# Side-chain swaps in a nanobody against a DUF6892 protein

The starting design is a 121-residue nanobody set against a patch of helices and loops on its target, a DUF6892 domain-containing protein from Gammaproteobacteria. All structures here are models, and every effect on binding is predicted from them rather than measured.

Target sequence: MDNNLKLLALGSLYDDDSEIKKQIDAIDEQNLDELVFGENPKYEWFDCIPEIEKQLLAINITDKQFEKITLLSGECCKTHHLIMPNWDGEGDEFAIKSFSGVEIMVNLKELEFLDFTSAKDIERLFELGIEEIDEYCGLSDDHKRVFIDMGVKVS

Starting nanobody: QVQLVESGGGVVQPGRSLRLSCAASGFTGTVAFMGWYRQAPGKQRELVARIGVRTGNTNYADSVKGRFTISRDNSKNTMYLQMNSLKPEDTAVYYCAAAEVYEVGDLEQHWGQGTQVTVSS

Predicted starting complex, target first:
């Protein structure tokens, strides 16, 4: 599974799964944002904190947990803000590069505030029960047309 | 050359059932989804049901949920639409469609010629 896709999945589960929330909160409680905001910072103001990213990506998501995910959203995503404390929604640090493995989210219906501009395999989404996609995610006109023909709301 | 051939259309009374079939052949790429669309006289073509070929995920138009079932037989490369409890408003030409992917990012949508379904009150 693409790392940024997994971070979005964890962000979705933060709101909906107590075991995932507990593991993410345990990482948050390490106060590693001091590596950006502390007196002797290791990282710059808009840097990602790799130590947080590594721990988040080490979290195992079960098939039952993947089944809970109905929405992937980059808006106020907990994992994004933990990795990059000054994340402002700009830039490509969290852009999805591949949808490989997305089909494990069998109940995924909605995609919003995501960046697909670098993804080469957007057609993997055509196999899913997607109902709505944010029009600004980087879809080509041809891909938008197919999604609309599939009955997907592109808005 | 891709061929999508619909069959099973006809004239039926309200409340009866029909089963549509779509025999597909000639794909050189991977088929991402197949679907049934319909077009009534004077209306735009609308999605009725779709199925993800690899995943089996299905979606239905609200007007047919609970009455219609889409399915696929992988061994025969055939898609079906079971239409139960038919209503006069289901009267339309029904089209089979498939989305073929030749390589990553290169997609073509194919259409059958259509089969007429008439629900006569």

Residues are numbered sequentially along each chain, not by an antibody scheme. The nanobody's F33 (CDR1) and L107 (CDR3) cover a hydrophobic patch made of target F126, V146 and M150, with framework residues Y37 and L47 alongside. CDR2 follows the target from E127 to I130, hydrogen bonding to its backbone, while V101, V104 and G105 in CDR3 meet target K120, D121 and E123. Each mutant is built on the running best, initially this design, and compared with it.

Mutant 1. L107F replaces the CDR3 leucine that rests on target F126 and V146. Computed binding goes up sharply, and this becomes the running best. The phenylalanine keeps those contacts and also reaches target E123, D142 and H143. Its broad ring probably fills the space between these helices more fully than leucine does.

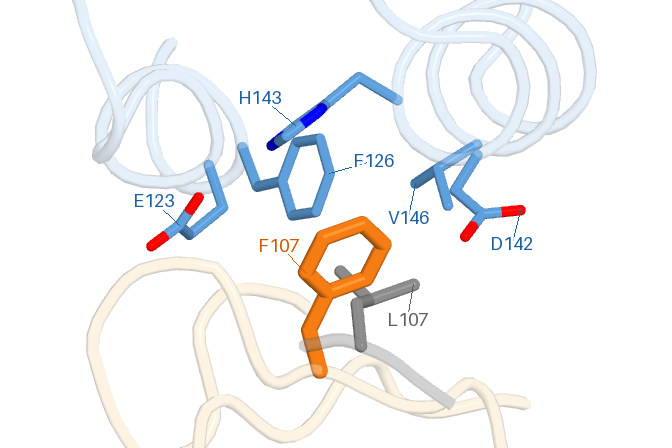
L107F, with the old side chain in gray, the new one in orange, and target E123, F126, D142, H143 and V146 in blue. The close-ups each come from a single predicted structure, whose polar contacts are dashed; the text goes by what most predictions agree on, which may be fewer bonds.

Mutant 2. A32Y and N57K come together. A32 in CDR1 touches target F126, while N57 in CDR2 lies against target L128 and hydrogen bonds to the backbone of V106. The pair sends computed binding far down and is dropped. The tyrosine adds contacts with target E123 and R124, as the nanobody's F107 loses touch with E123. The lysine keeps the backbone bond and adds a bond to target N107, but leaves L128. Crowding by the ring or lost packing at 57 could be responsible, and the effects cannot be separated.

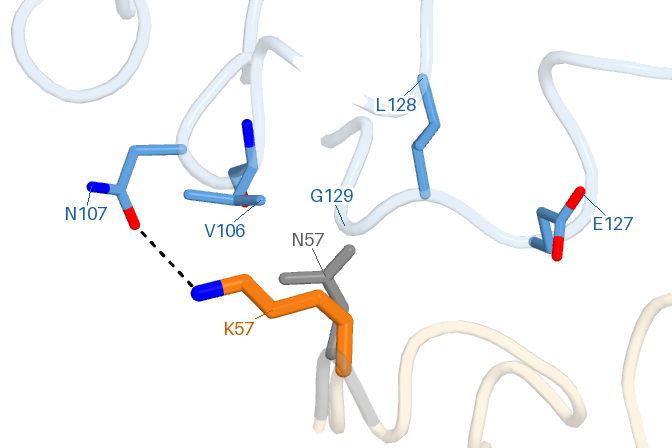
N57K beside target V106, N107, E127, L128 and G129.

Mutant 3. G105L puts a side chain on the CDR3 glycine whose backbone hydrogen bonds to target E123. Computed binding goes down steeply, so glycine stays. The mutant cannot be placed reliably on the target, leaving its contacts unknown. The loop may need glycine's backbone freedom, or may lack room for leucine.

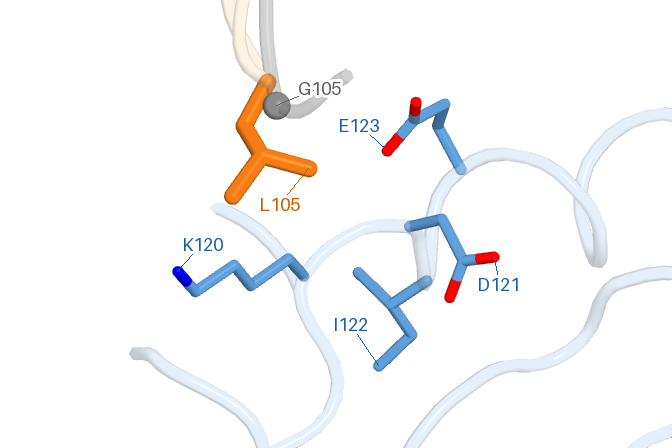
G105L with target K120, D121, I122 and E123.

Mutant 4. R50L changes the CDR2 arginine that leans on target M150 and hydrogen bonds to the backbone of L128, I130 and M150. There is a large fall in computed binding, and the swap is set aside. No dependable bound arrangement emerges. Arginine suits exposed backbone carbonyls, and leucine's inability to donate side-chain hydrogen bonds is a likely cause.

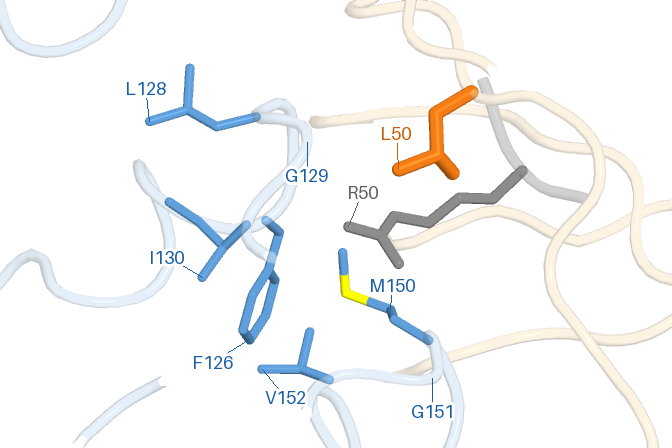
R50L among target residues including F126, L128, I130 and M150.

Mutant 5. F107V exchanges the CDR3 ring touching target E123, F126, D142, H143 and V146 for a small branched side chain. Computed binding goes down, and F107 remains. Valine reaches only F126 and V146. Nearby, the nanobody's V104 loses target D121 and G105 loses its bond to E123, suggesting that the ring also helps seat the loop.

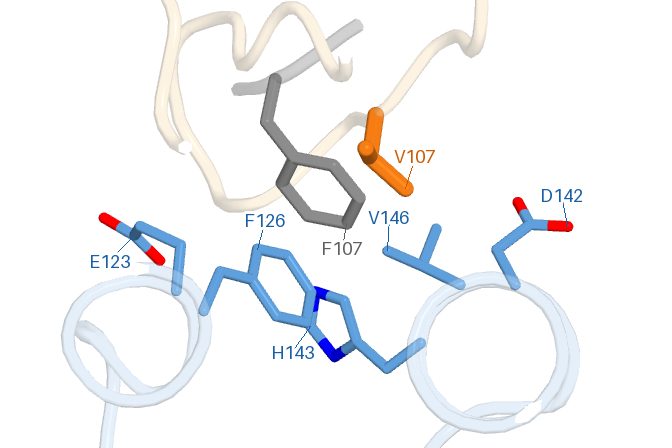
F107V facing target E123, F126, D142, H143 and V146.

Mutant 6. N57I replaces the CDR2 asparagine that touches target L128 and bonds to the backbone of V106. Computed binding goes up, giving a new running best. Isoleucine gives up the hydrogen bond and nestles against both V106 and L128, while the nanobody's R54 loses contact with target E103. Covering these nonpolar side chains appears to be worth more than the polar bond.

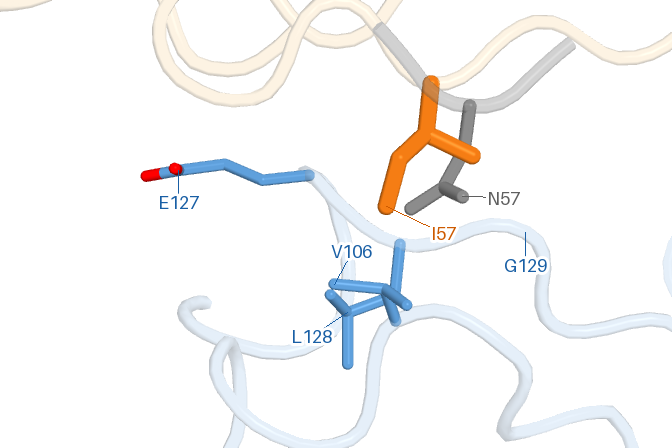
N57I next to target V106, E127, L128 and G129.

Mutant 7. V101N places a polar amide where a CDR3 valine lies against target E123. This takes computed binding down a long way, so valine is kept. Asparagine still touches E123, and the contacts do not explain the drop. One possibility is the cost of partly burying an amide without a hydrogen-bond partner.

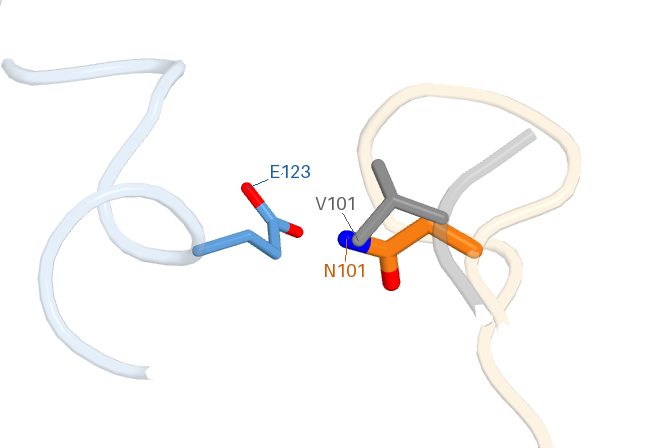
V101N and target E123.

Mutant 8. G52P puts a rigid residue in place of a CDR2 glycine that only grazes target E127. Computed binding holds about level, and the running best is unchanged. Proline sits against E127, the nanobody's A99 meets target F126, and its Y37 shifts from target D149 to M150. Its F33 loses target V146, so gains and losses may cancel.

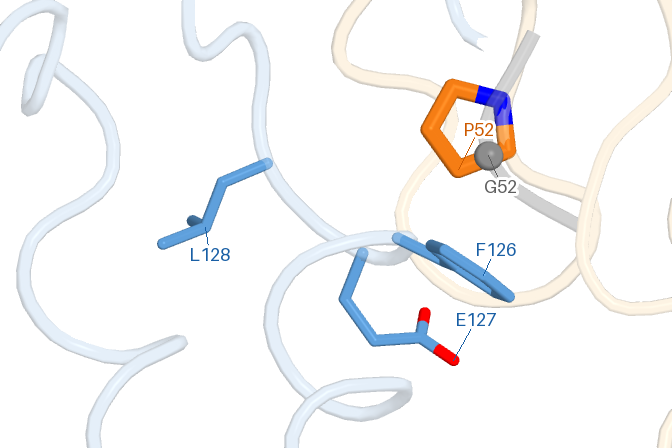
G52P near target F126, E127 and L128.

Mutant 9. T55P alters the CDR2 threonine that rests on target E127 and hydrogen bonds to its backbone. Computed binding goes down, and threonine stays. Proline makes no lasting contact with the target. Although the nanobody's V53 now touches E127, R54 stops packing there and N59 loses its bond to the backbone of target G129. Proline lacks threonine's hydroxyl and probably reshapes the loop too.

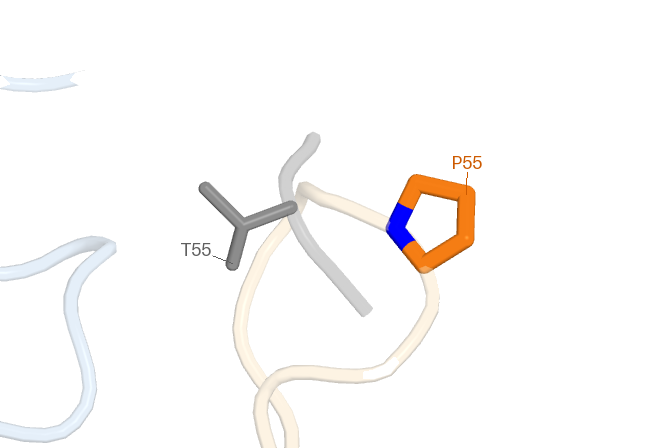
T55P, with the old binder laid onto the new pose and no target residue close enough to draw.

Mutant 10. R50Y substitutes an aromatic side chain for the CDR2 arginine bonded to the backbone of target L128, I130 and M150. Computed binding drops heavily, so R50 is retained. Tyrosine still touches M150 and bonds to L128, but the other backbone bonds vanish. The nanobody's A32, N59 and Q109 also lose contacts. A hydroxyl apparently cannot bridge this site as arginine's guanidinium group does.

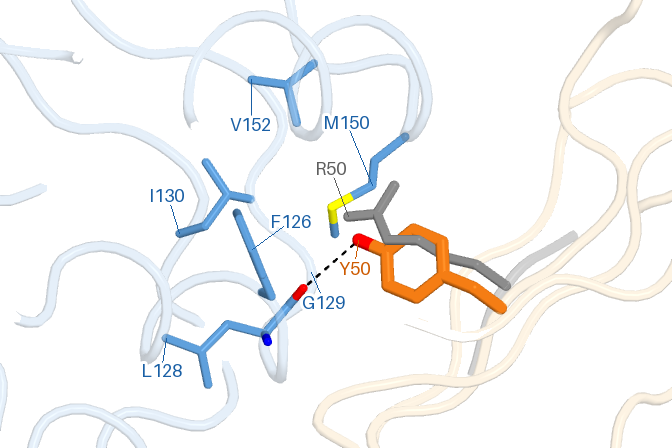
R50Y with target residues including F126, L128, I130 and M150.

Mutant 11. F33D and Q109L are made together. F33 in CDR1 covers target F126, V146 and M150, and Q109 in CDR3 touches V146. Computed binding goes up, and both swaps join the running best. Aspartate stays against F126 and M150, while leucine settles on target D149 and M150. The nanobody's Y37 moves from D149 to M150, R50 releases the M150 backbone, and the V53 backbone gains a bond to target E127. Leucine against methionine is a plausible source of the gain, but neither swap is tested alone.

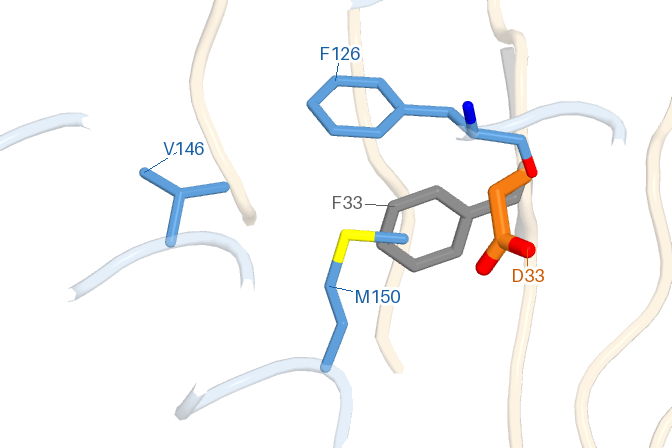
F33D beside target F126, V146 and M150.

Mutant 12. R50G is paired with L109F. The CDR2 arginine now bonds to the backbone of target F126, L128 and I130, and the CDR3 leucine touches target D149 and M150. Computed binding goes far down, and neither swap is kept. The modeled complex is too uncertain to read contacts from. Given the other swaps at 50, losing arginine is the likelier cause, and the effect of L109F remains unknown.

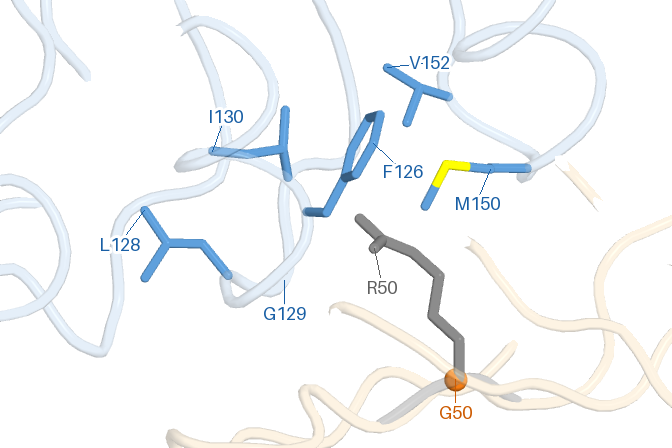
R50G, laid onto the earlier design's pose, with target residues including F126, L128, I130 and M150.

Mutant 13. T58I changes a CDR2 threonine with no persistent target contact. Computed binding is essentially unchanged, and the swap is not carried forward. Isoleucine does not engage the target either, which probably explains why the added hydrophobic surface earns nothing.

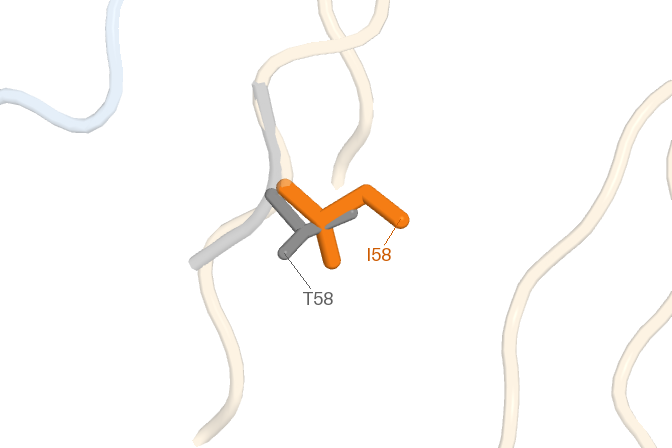
T58I, with no target residue near enough to show.

Mutant 14. I57M puts a longer, more flexible side chain where the CDR2 isoleucine meets target V106 and L128. The swap brings computed binding down, so I57 stays. Methionine touches the same residues. The nanobody's R54 gains a salt bridge to target E127, but T55 loses its backbone bond to E127 and N59 its bond to target E131. The compact, branched isoleucine may hold CDR2 in better register.

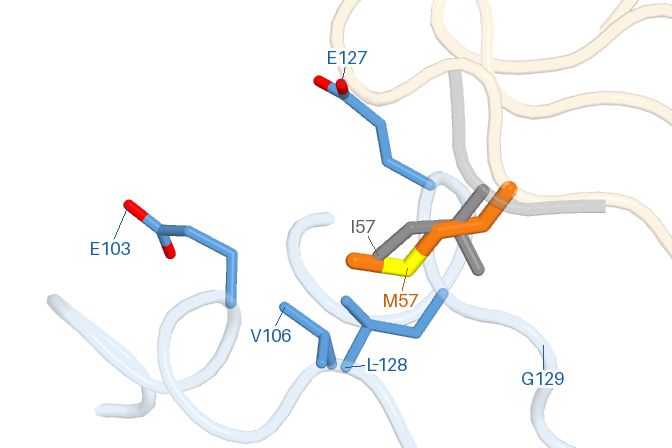
I57M among target E103, V106, E127, L128 and G129.

Mutant 15. D33G removes the CDR1 side chain lying against target F126 and M150. Computed binding stays about where it was, and D33 remains. Glycine only brushes F126, while the nanobody's R50 gains contact with M150. The aspartate therefore seems to contribute little, which hints, without proving it, that Q109L drove the gain in mutant 11.

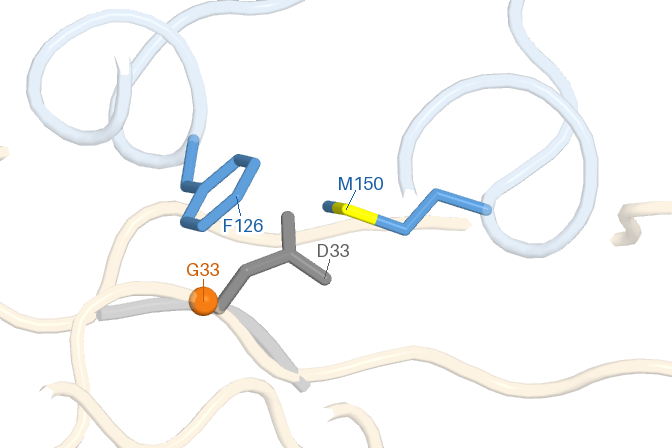
D33G with target F126 and M150.

Mutant 16. V31I enlarges a CDR1 valine in marginal contact with target E127. Computed binding shows no real change, and the running best stands. Isoleucine finds no stable contact, although the nanobody's V101 gains one with target F126. Position 31 is probably too peripheral for so mild a swap to matter.

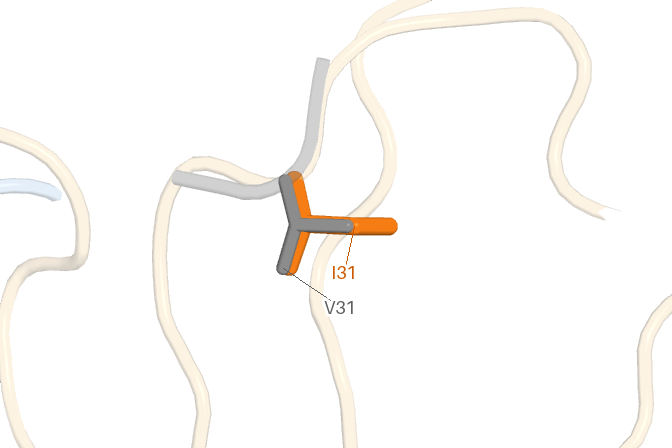
V31I, with no target residue within drawing range.

The best design overall is mutant 11, which carries F33D, N57I, L107F and Q109L. Its computed binding is far above that of the start, and its interface is predicted with confidence.

Final nanobody: QVQLVESGGGVVQPGRSLRLSCAASGFTGTVADMGWYRQAPGKQRELVARIGVRTGITNYADSVKGRFTISRDNSKNTMYLQMNSLKPEDTAVYYCAAAEVYEVGDFELHWGQGTQVTVSS

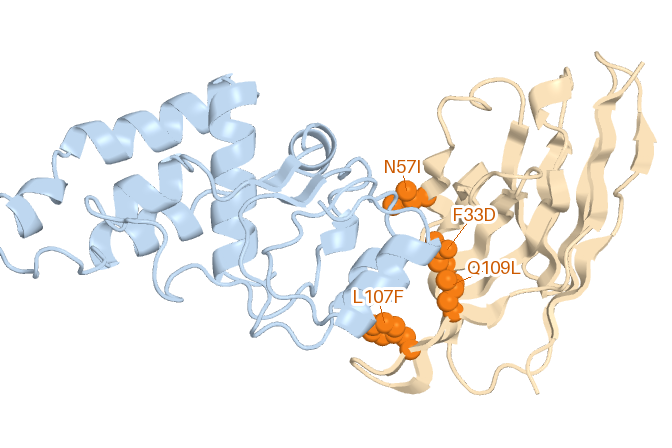
The whole final complex, with the target in pale blue, the nanobody in pale orange and side chains that differ from the start as orange spheres.

For this target, the predictions favor hydrophobic packing around a set of hydrogen bonds to the target's backbone. On the nanobody, that means arginine at 50 to bond to target F126, L128 and I130, and threonine at 55 to hold E127. Position 107 does best with an aromatic ring among target I122, E123, F126, H143 and V146, and position 57 with a branched nonpolar side chain against target V106 and L128. Valine at 101 and glycine at 105 suit the surface around target E123. Leucine at 109 against target M150 looks useful, though the evidence is indirect.

The predictions argue against replacing R50, or placing asparagine at 101, leucine at 105, proline at 55, methionine at 57 or a smaller aliphatic residue at 107. They also disfavor A32Y combined with N57K. Nanobody positions 31, 33, 52 and 58 tolerate the swaps tried there, and appear to leave the most room for variation.